Designing a minibinder against a Kurthia polysaccharide biosynthesis protein

Target sequence: MPVKLVNTIRTKKGFGEAVAQRFATPKSVASAQGFIRMEVLINEKNHDYDEVKICTNWDTKSDFNAWFTSEEAVNTHKRVAKEEDSPMLGNDVSIYEVKYEHYPAVPAK

Starting binder sequence: SDVAVRRLTRSEYEELGDRAPDVAREEAGDPSAPVVIIDLSGLTDENEERLLAANQAATEAAFSPVVVVIVVPD

Backbone model:
């Protein structure tokens, strides 16, 4: 069953673009077995925070689990930085079964 | 820039129990640091909550100046 992982990150106001930029290059996930696509979404409309969603689609939940626990993925979870303040206010991770997908109809032209 | 990371097998983590955060802080040389635990042991399709919690912890570690404990299968 195909799945979608949605990691919704809330950031301090003004930091959404910087947080989103850290995912601009998909790195090891792009080569993972069963990976379909990644989308990085931003919504800056709320006055108190920015919102970034990291969305990945997979052929199966097991494929995501295998990638997430792989040495390559573990190495990307590691962070090498001197940080005083985090731009992150919080996050929530959800997983959805993809019940239906639709694509553009065959164009008349 | 350095972020302290301690890798433990599941057996090692269980043996340390409540002591695991303090051991990690001591090894990092930062006794007051917050500790984030990324538990990658025992992940299955049937324990989805563990998978989501681990992913959420990994996100927190990526953006915070924390000491990280990664728990791997034996």
């Amino acid at each position: 069953m195909p799945v979608k992982l949605v990691n919704t990150i809330r950031t301090k106001k003004g930091f959404g673009e910087a947080v989103a930029q850290r995912f601009a290059t998909p790195k090891s996930v792009a080569s993972a077995q069963g990976f379909i696509r990644m989308e990085v979404l931003i919504n800056e409309k709320n006055h108190d925070y920015d919102e970034v969603k990291i969305c990945t689609n997979w052929d199966t939940k097991s494929d995501f689990n295998a990638w997430f626990t792989s040495e390559e993925a573990v190495n990307t979870h590691k962070r090498v930085a001197k940080e005083e303040d985090s731009p992150m206010l919080g996050n929530d991770v959800s997983i959805y079964e993809v019940k239906y997908e639709h694509y553009p109809a065959v164009p008349a032209k | 820039s350095d972020v302290a990371v301690r890798r433990l097998t599941r057996s090692e983590y269980e043996e340390l129990g409540d002591r695991a955060p303090d051991v990690a802080r001591e090894e990092a040389g930062d006794p007051s640091a917050p500790v984030v635990i990324i538990d990658l042991s025992g992940l299955t399709d049937e324990n989805e909550e563990r998978l989501l919690a681990a992913n959420q912890a990994a996100t927190e570690a990526a953006f915070s100046p924390v000491v990280v404990v990664i728990v791997v299968p034996d």

All structures and binding effects described here were predicted by computation, not measured in a laboratory.

Step 1. N55Q/F63N altered helix 3 of the starting binder, the first parent. N55 had rested against target F68 and V93, while F63 had nestled among target V19, R22, P87 and M88, its backbone hydrogen-bonded to S86. Once the changes were made, the binder was predicted to grip far more loosely than the parent, which was kept. No reliable bound structure emerged. Losing the aromatic ring was a plausible cause, though neither change was tested alone.

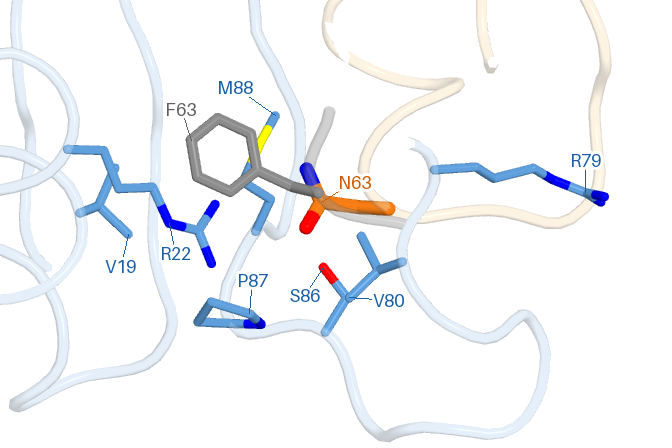
F63N near target V19, R22, P87 and M88, with the old side chain gray, the new one orange and target residues blue. Here and below, any dashes link polar atoms that lie close in one sampled model; a bond that most other predictions lack is treated as absent in the text.

Step 2. F63P alone removed the same ring from target V19, R22, P87 and M88. With this variant, the binder was expected to bind much more loosely, and the parent stayed. Its placement on the target was uncertain. Proline could both leave the ring's space unfilled and distort the end of the helix.

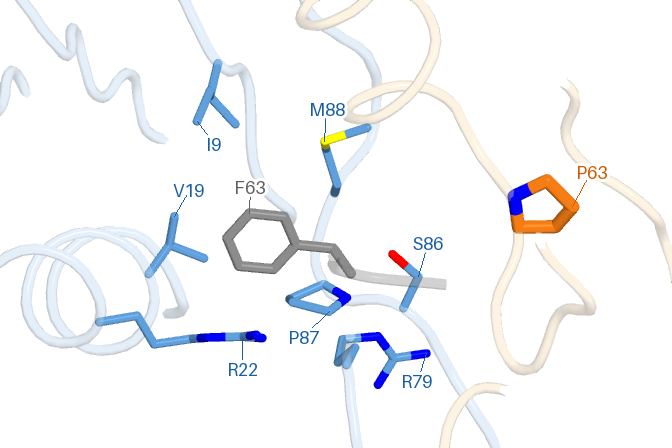
F63P laid onto the parent's pose, beside target V19, R22, P87 and M88.

Step 3. V3E/R7N replaced binder V3, which had no lasting target contact, and R7 in strand 1, which had formed a salt bridge with target E71 and touched V74. For predicted binding, the pair was about neutral and was not kept. Binder N7 only grazed target K78 and E3 found no steady partner, while binder I38 and D45 gained packing against target H77 and S62. The salt bridge seemed dispensable, or else compensated.

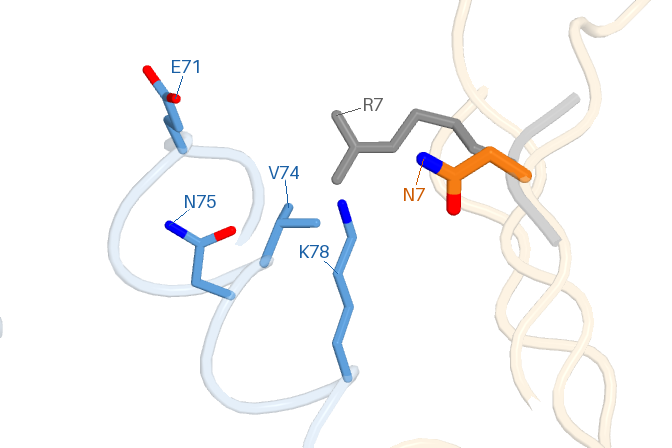
R7N with target E71, V74, N75 and K78.

Step 4. D2L/L40Q changed two binder loop residues: D2, without a regular partner, and L40, which had leaned on target F68. It yielded a binder modelled to grip less firmly than the parent, and was dropped. L2 brushed target H77, R79 and V80, Q40 lay against target T69, and binder A58 lost target H77. A polar amide probably covered the F68 ring less well than leucine, although D2L may have contributed.

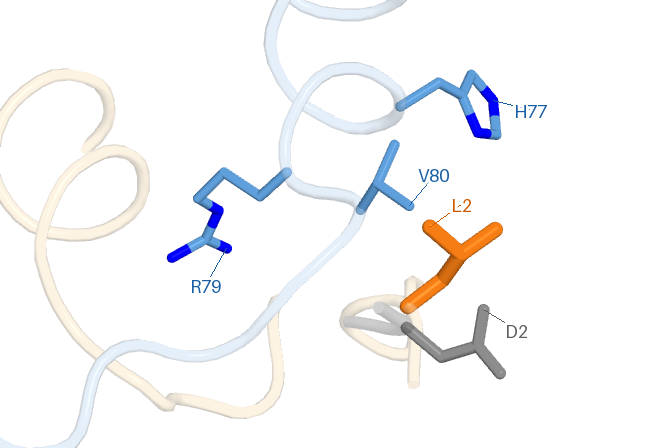
D2L with target H77, R79 and V80.

Step 5. S1A/E48R changed the binder's first residue, which had no persistent contact, and E48 in helix 3, which had paired with target K61 and touched I95. Predicted affinity stood far below that of the parent, which remained. The complex could not be modelled with confidence. The likeliest reason was charge reversal, which would set arginine against a positive lysine.

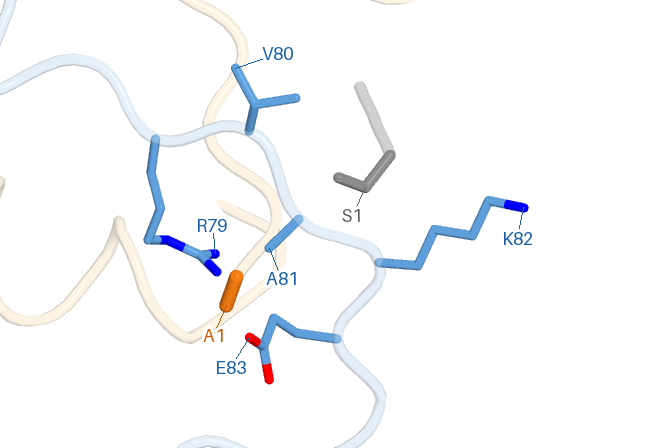
S1A laid onto the parent's pose, near target R79, V80 and E83.

Step 6. L43D/A54V replaced a binder loop leucine that had touched target N65 and a helix 3 alanine that had faced target F68. Once both were made, the computed grip was far looser than the parent's, and the pair was discarded. No dependable pose was found. Aspartate may have been costly to bury, or branched valine may have crowded the ring and strained the helix.

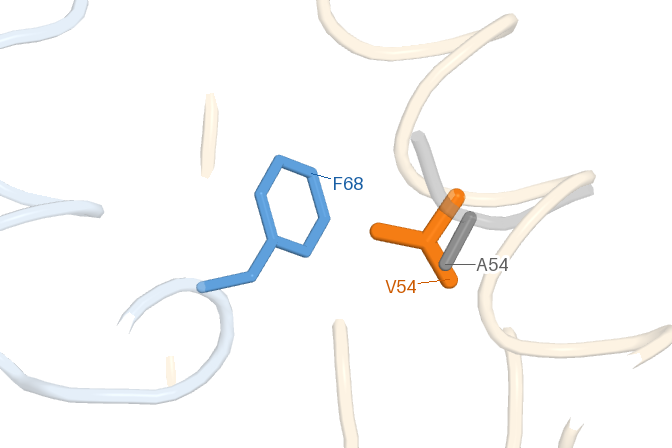
A54V beside target F68.

Step 7. A54E/T59L changed that alanine by target F68 together with binder T59, which had hydrogen-bonded to target N7 and packed against I9 and N91. For predicted binding, this was severely detrimental, so the parent stood. The variant had no trustworthy placement. A charge beside an aromatic face and the loss of threonine's hydroxyl were both possible causes.

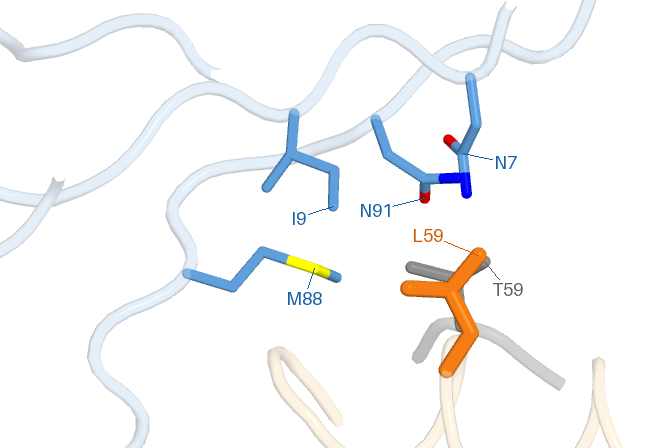
T59L laid onto the parent's pose, with target N7, I9, M88 and N91.

Step 8. R7A/N55P removed the binder arginine that had met target E71 and V74, and the asparagine that had met target F68 and V93. It yielded a binder expected to grip far less firmly, and was rejected. No convincing complex emerged. Since losing the arginine had been tolerated in step 3, proline in the middle of helix 3 was the stronger suspect.

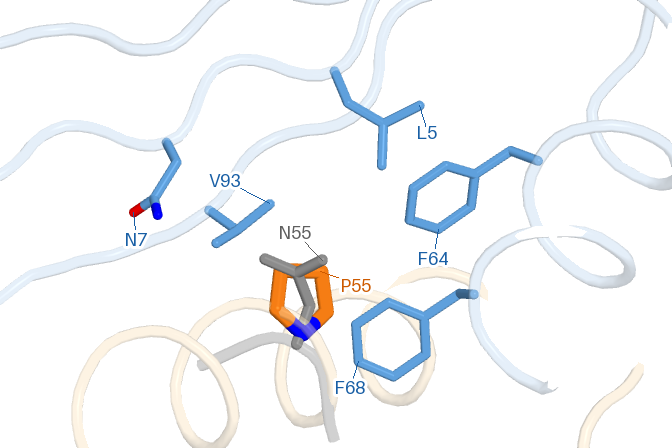
N55P with target F64, F68 and V93.

Step 9. A62M lengthened a residue near the end of binder helix 3, whose backbone had hydrogen-bonded to target R22. Predicted affinity stood above that of the parent, and the variant became the new parent. M62 packed against target F23 and H77 and made a main-chain hydrogen bond with V80. Binder A4 and F63 also gained contact with target R79 and V80, respectively. Flexible methionine apparently filled space that alanine could not reach.

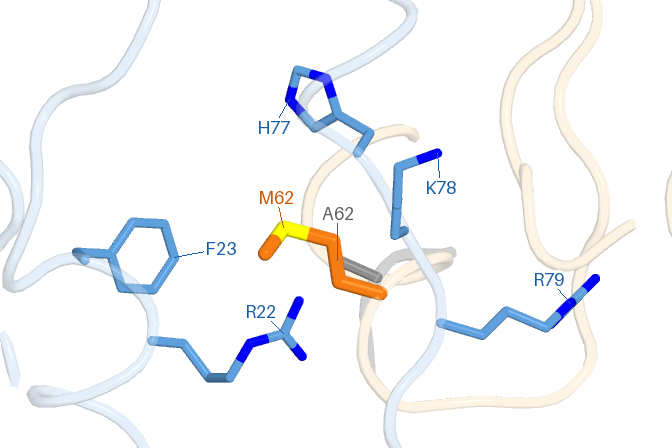
A62M with target R22, F23 and H77.

Step 10. A58L enlarged a helix 3 alanine that had sat against target F68 and H77. With this variant, the binder bound more loosely in the prediction, so alanine stayed. Leucine touched the same residues, and binder L52 gained target S94, but binder D2, F63 and I70 lost their respective contacts with target R79, F23 and F68. Extra bulk in a snug spot probably pushed neighbouring surfaces apart.

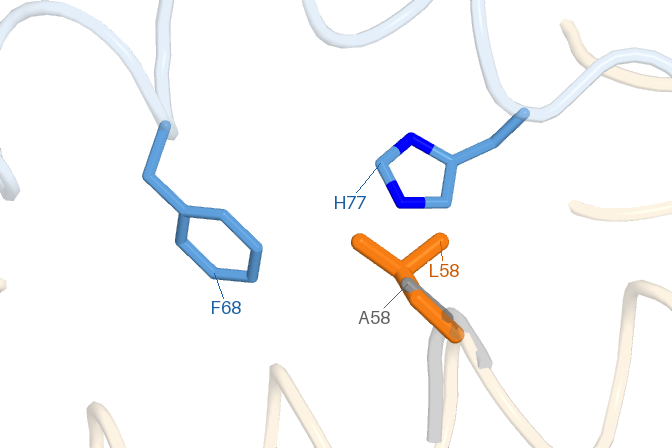
A58L with target F68 and H77.

Step 11. V5A/F63Q shortened binder V5 in strand 1, which had lain on target V74 and H77, and replaced the ring surrounded by target V19, R22, F23, V80, P87 and M88. For modelled binding, the pair was strongly detrimental and was set aside. The bound arrangement was unresolved. As with the earlier replacements of F63, lost hydrophobic packing was a likely cause, though V5A could have added to it.

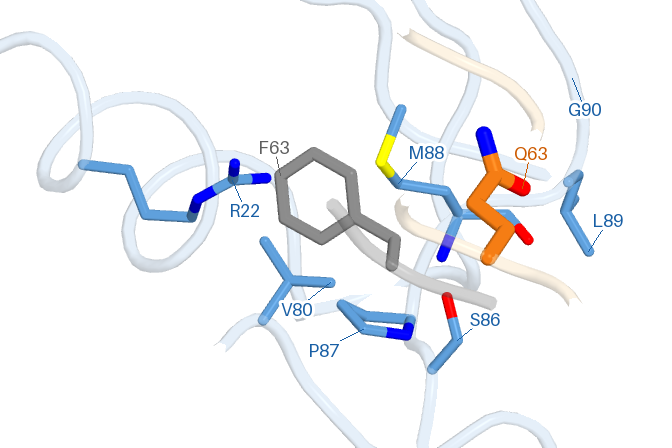
F63Q with target R22, V80, P87 and M88.

Step 12. E48D/N55M changed two helix 3 residues: the glutamate paired with target K61, and the asparagine against target F68 and V93. It yielded a binder predicted to grip more firmly, which became the parent. D48 kept the salt bridge and packed against K61, while M55 added target F64 to that position's partners. Binder L43, Q56 and A58 lost packing with target N65, V93 and F68. Methionine plausibly suited this nonpolar patch better than an amide, but the credit could not be divided.

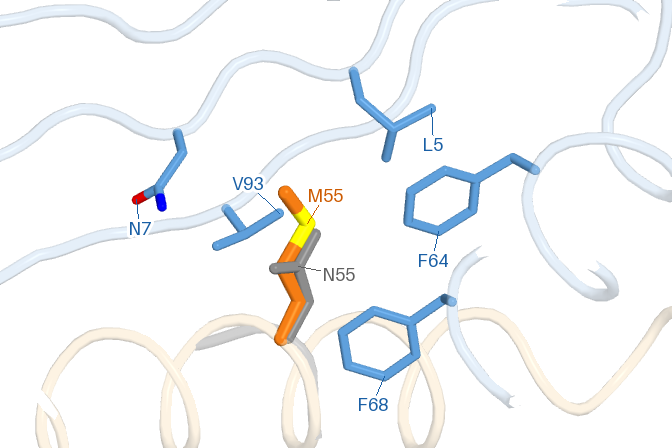
N55M with target F64, F68 and V93.

Step 13. L52I exchanged a helix 3 leucine, which had lain along target strand residues V93, S94 and I95, for its isomer. Computed affinity stood about level with that of the parent, which was retained. I52 kept V93 and I95. Elsewhere, gains such as a hydrogen bond from binder R7 to target N75 may have offset losses such as binder V5's packing against target V74 and H77.

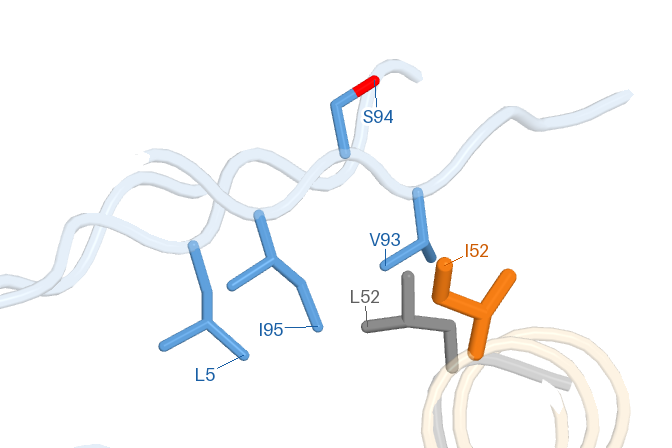
L52I with target V93, S94 and I95.

Step 14. R7K/L52M replaced that leucine along with binder R7, which had hydrogen-bonded to the backbone of target T69 and touched E71 and V74. Once these changes were made, the binder was expected to grip more loosely, and neither was kept. K7 formed a salt bridge with target E71 but lacked arginine's other contacts, and M52 held target V93 and I95. Binder D2 and A4 lost target R79, and V5 lost target V74, suggesting a loosened N-terminal segment.

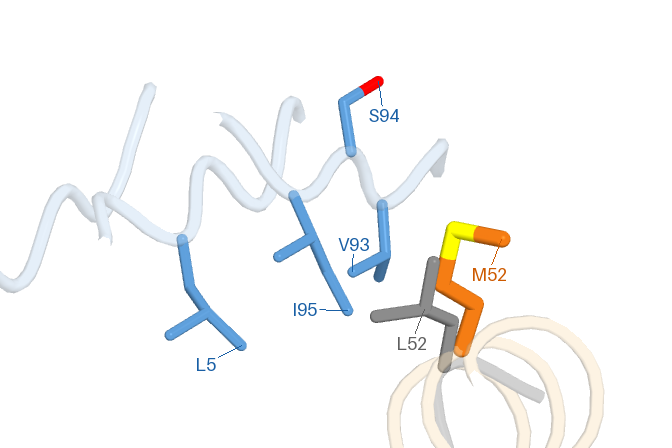
L52M with target L5, V93, S94 and I95.

Step 15. V5I/L51D changed the binder valine on target V74 and H77, and a helix 3 leucine on target F64 and F68. For predicted binding, this was detrimental, and the parent stayed. I5 preserved valine's contacts. D51 formed a salt bridge with target K61 and a hydrogen bond to N65, while binder D45 and Q56 lost hydrogen bonds to target K61 and N91. New polar contacts, here and elsewhere, apparently did not repay the lost packing on the aromatic rings.

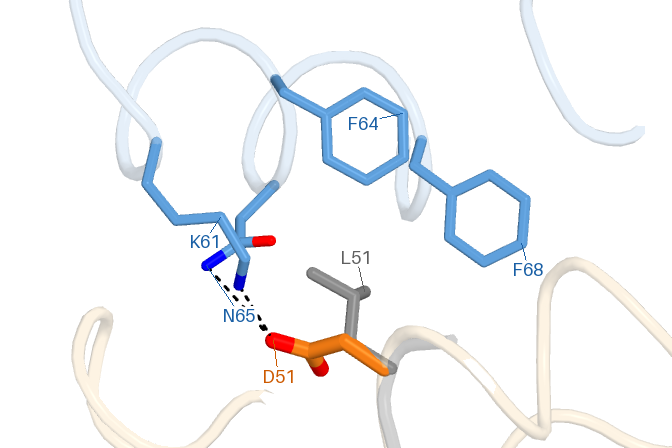
L51D with target K61, F64, N65 and F68.

Step 16. L52A/M62W trimmed the binder leucine on target V93, S94 and I95, and enlarged the methionine that had met target F23, H77 and V80. With this variant, modelled binding was looser, so it was not adopted. A52 reached only V93. W62 retained F23 and H77 and hydrogen-bonded to target R22 and H77, but the main-chain bond to V80 vanished, as did the contacts of binder D2 and A4 with target R79. Too little bulk at 52 or too much at 62 could have been responsible.

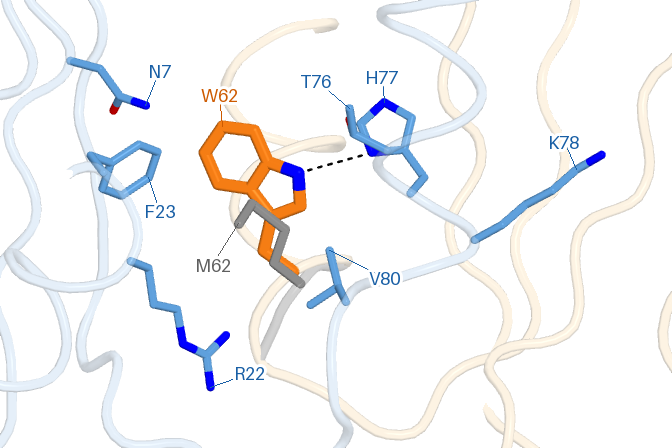
M62W with target R22, F23, H77 and V80.

Step 17. Q56R replaced a helix 3 glutamine that had touched target N91 and hydrogen-bonded to its backbone. For predicted binding, the change was roughly neutral, and glutamine stayed. R56 lay along target N91, D92 and V93, and binder L43 regained target N65. Broader packing seemed to balance the missing hydrogen bond.

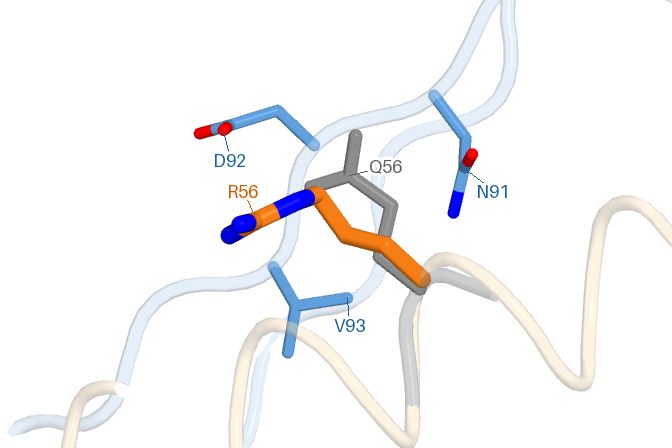
Q56R with target N91, D92 and V93.

Step 18. R6V/E60L replaced binder R6 in strand 1, which had only skimmed target V74, and E60 in helix 3, which had rested on target M88. It yielded a binder predicted to grip more firmly than the parent, and was carried forward. V6 had no steady partner and L60 scarcely reached M88, so their own contacts did not explain the gain. The effect may have been indirect: binder D2 gained a salt bridge with target K78, V3 a backbone hydrogen bond to target R79, and F63 packing against target V80.

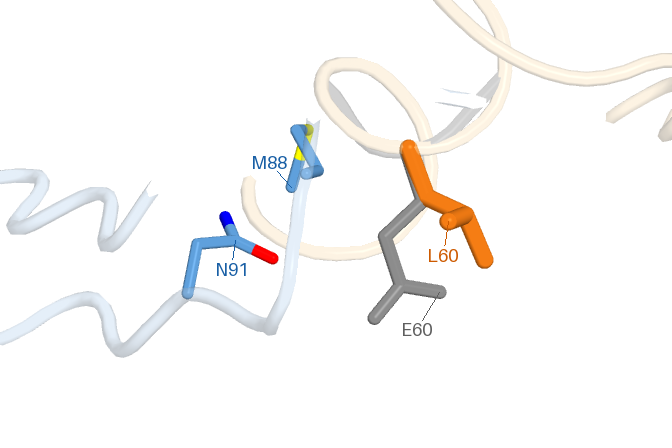
E60L with target M88 and N91.

The best design overall came from step 18 and carried R6V/E48D/N55M/E60L/A62M. It was predicted to bind far better than the starting binder, with a confidently modelled interface.

Final binder sequence: SDVAVVRLTRSEYEELGDRAPDVAREEAGDPSAPVVIIDLSGLTDENDERLLAAMQAATLAMFSPVVVVIVVPD

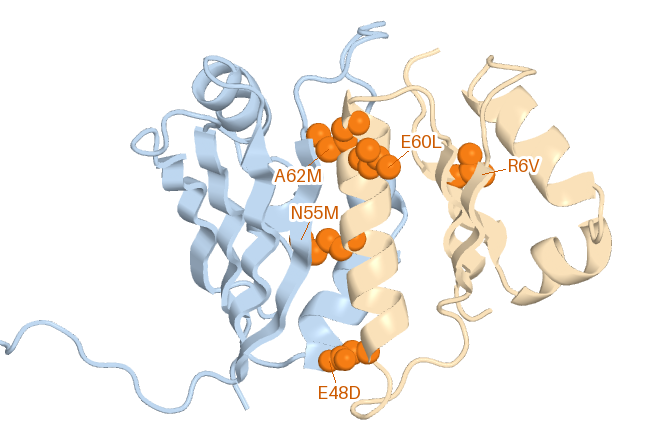
The whole final complex, with the target pale blue, the binder pale orange and side chains that differ from the start as orange spheres.

The predictions favored an interface carried mainly by binder helix 3, with nonpolar side chains on two target patches. On one, binder L51 and M55 covered target F64 and F68, flanked by L40 on target F68 and L52 on target I95, where isoleucine served about equally. On the other, flexible binder M62 reached target F23 and H77, while aromatic F63 sat among target V19, R22, V80, P87 and M88. Of the retained changes, only A62M was shown to help by itself. Small alanines were favored at binder position 58 and, less certainly, 54.

Around this core, the favored design kept an acid at binder position 48 opposite target K61, a threonine at 59 bonded to target N7, and an N-terminal segment lying along target V74, H77, K78 and R79. The predictions argued against proline at binder position 63 and extra bulk at 58. On the weaker evidence of paired changes, they also discouraged proline at 55, polar replacements at 40, 51 and 63, a positive charge at 48, and larger or charged side chains at 54.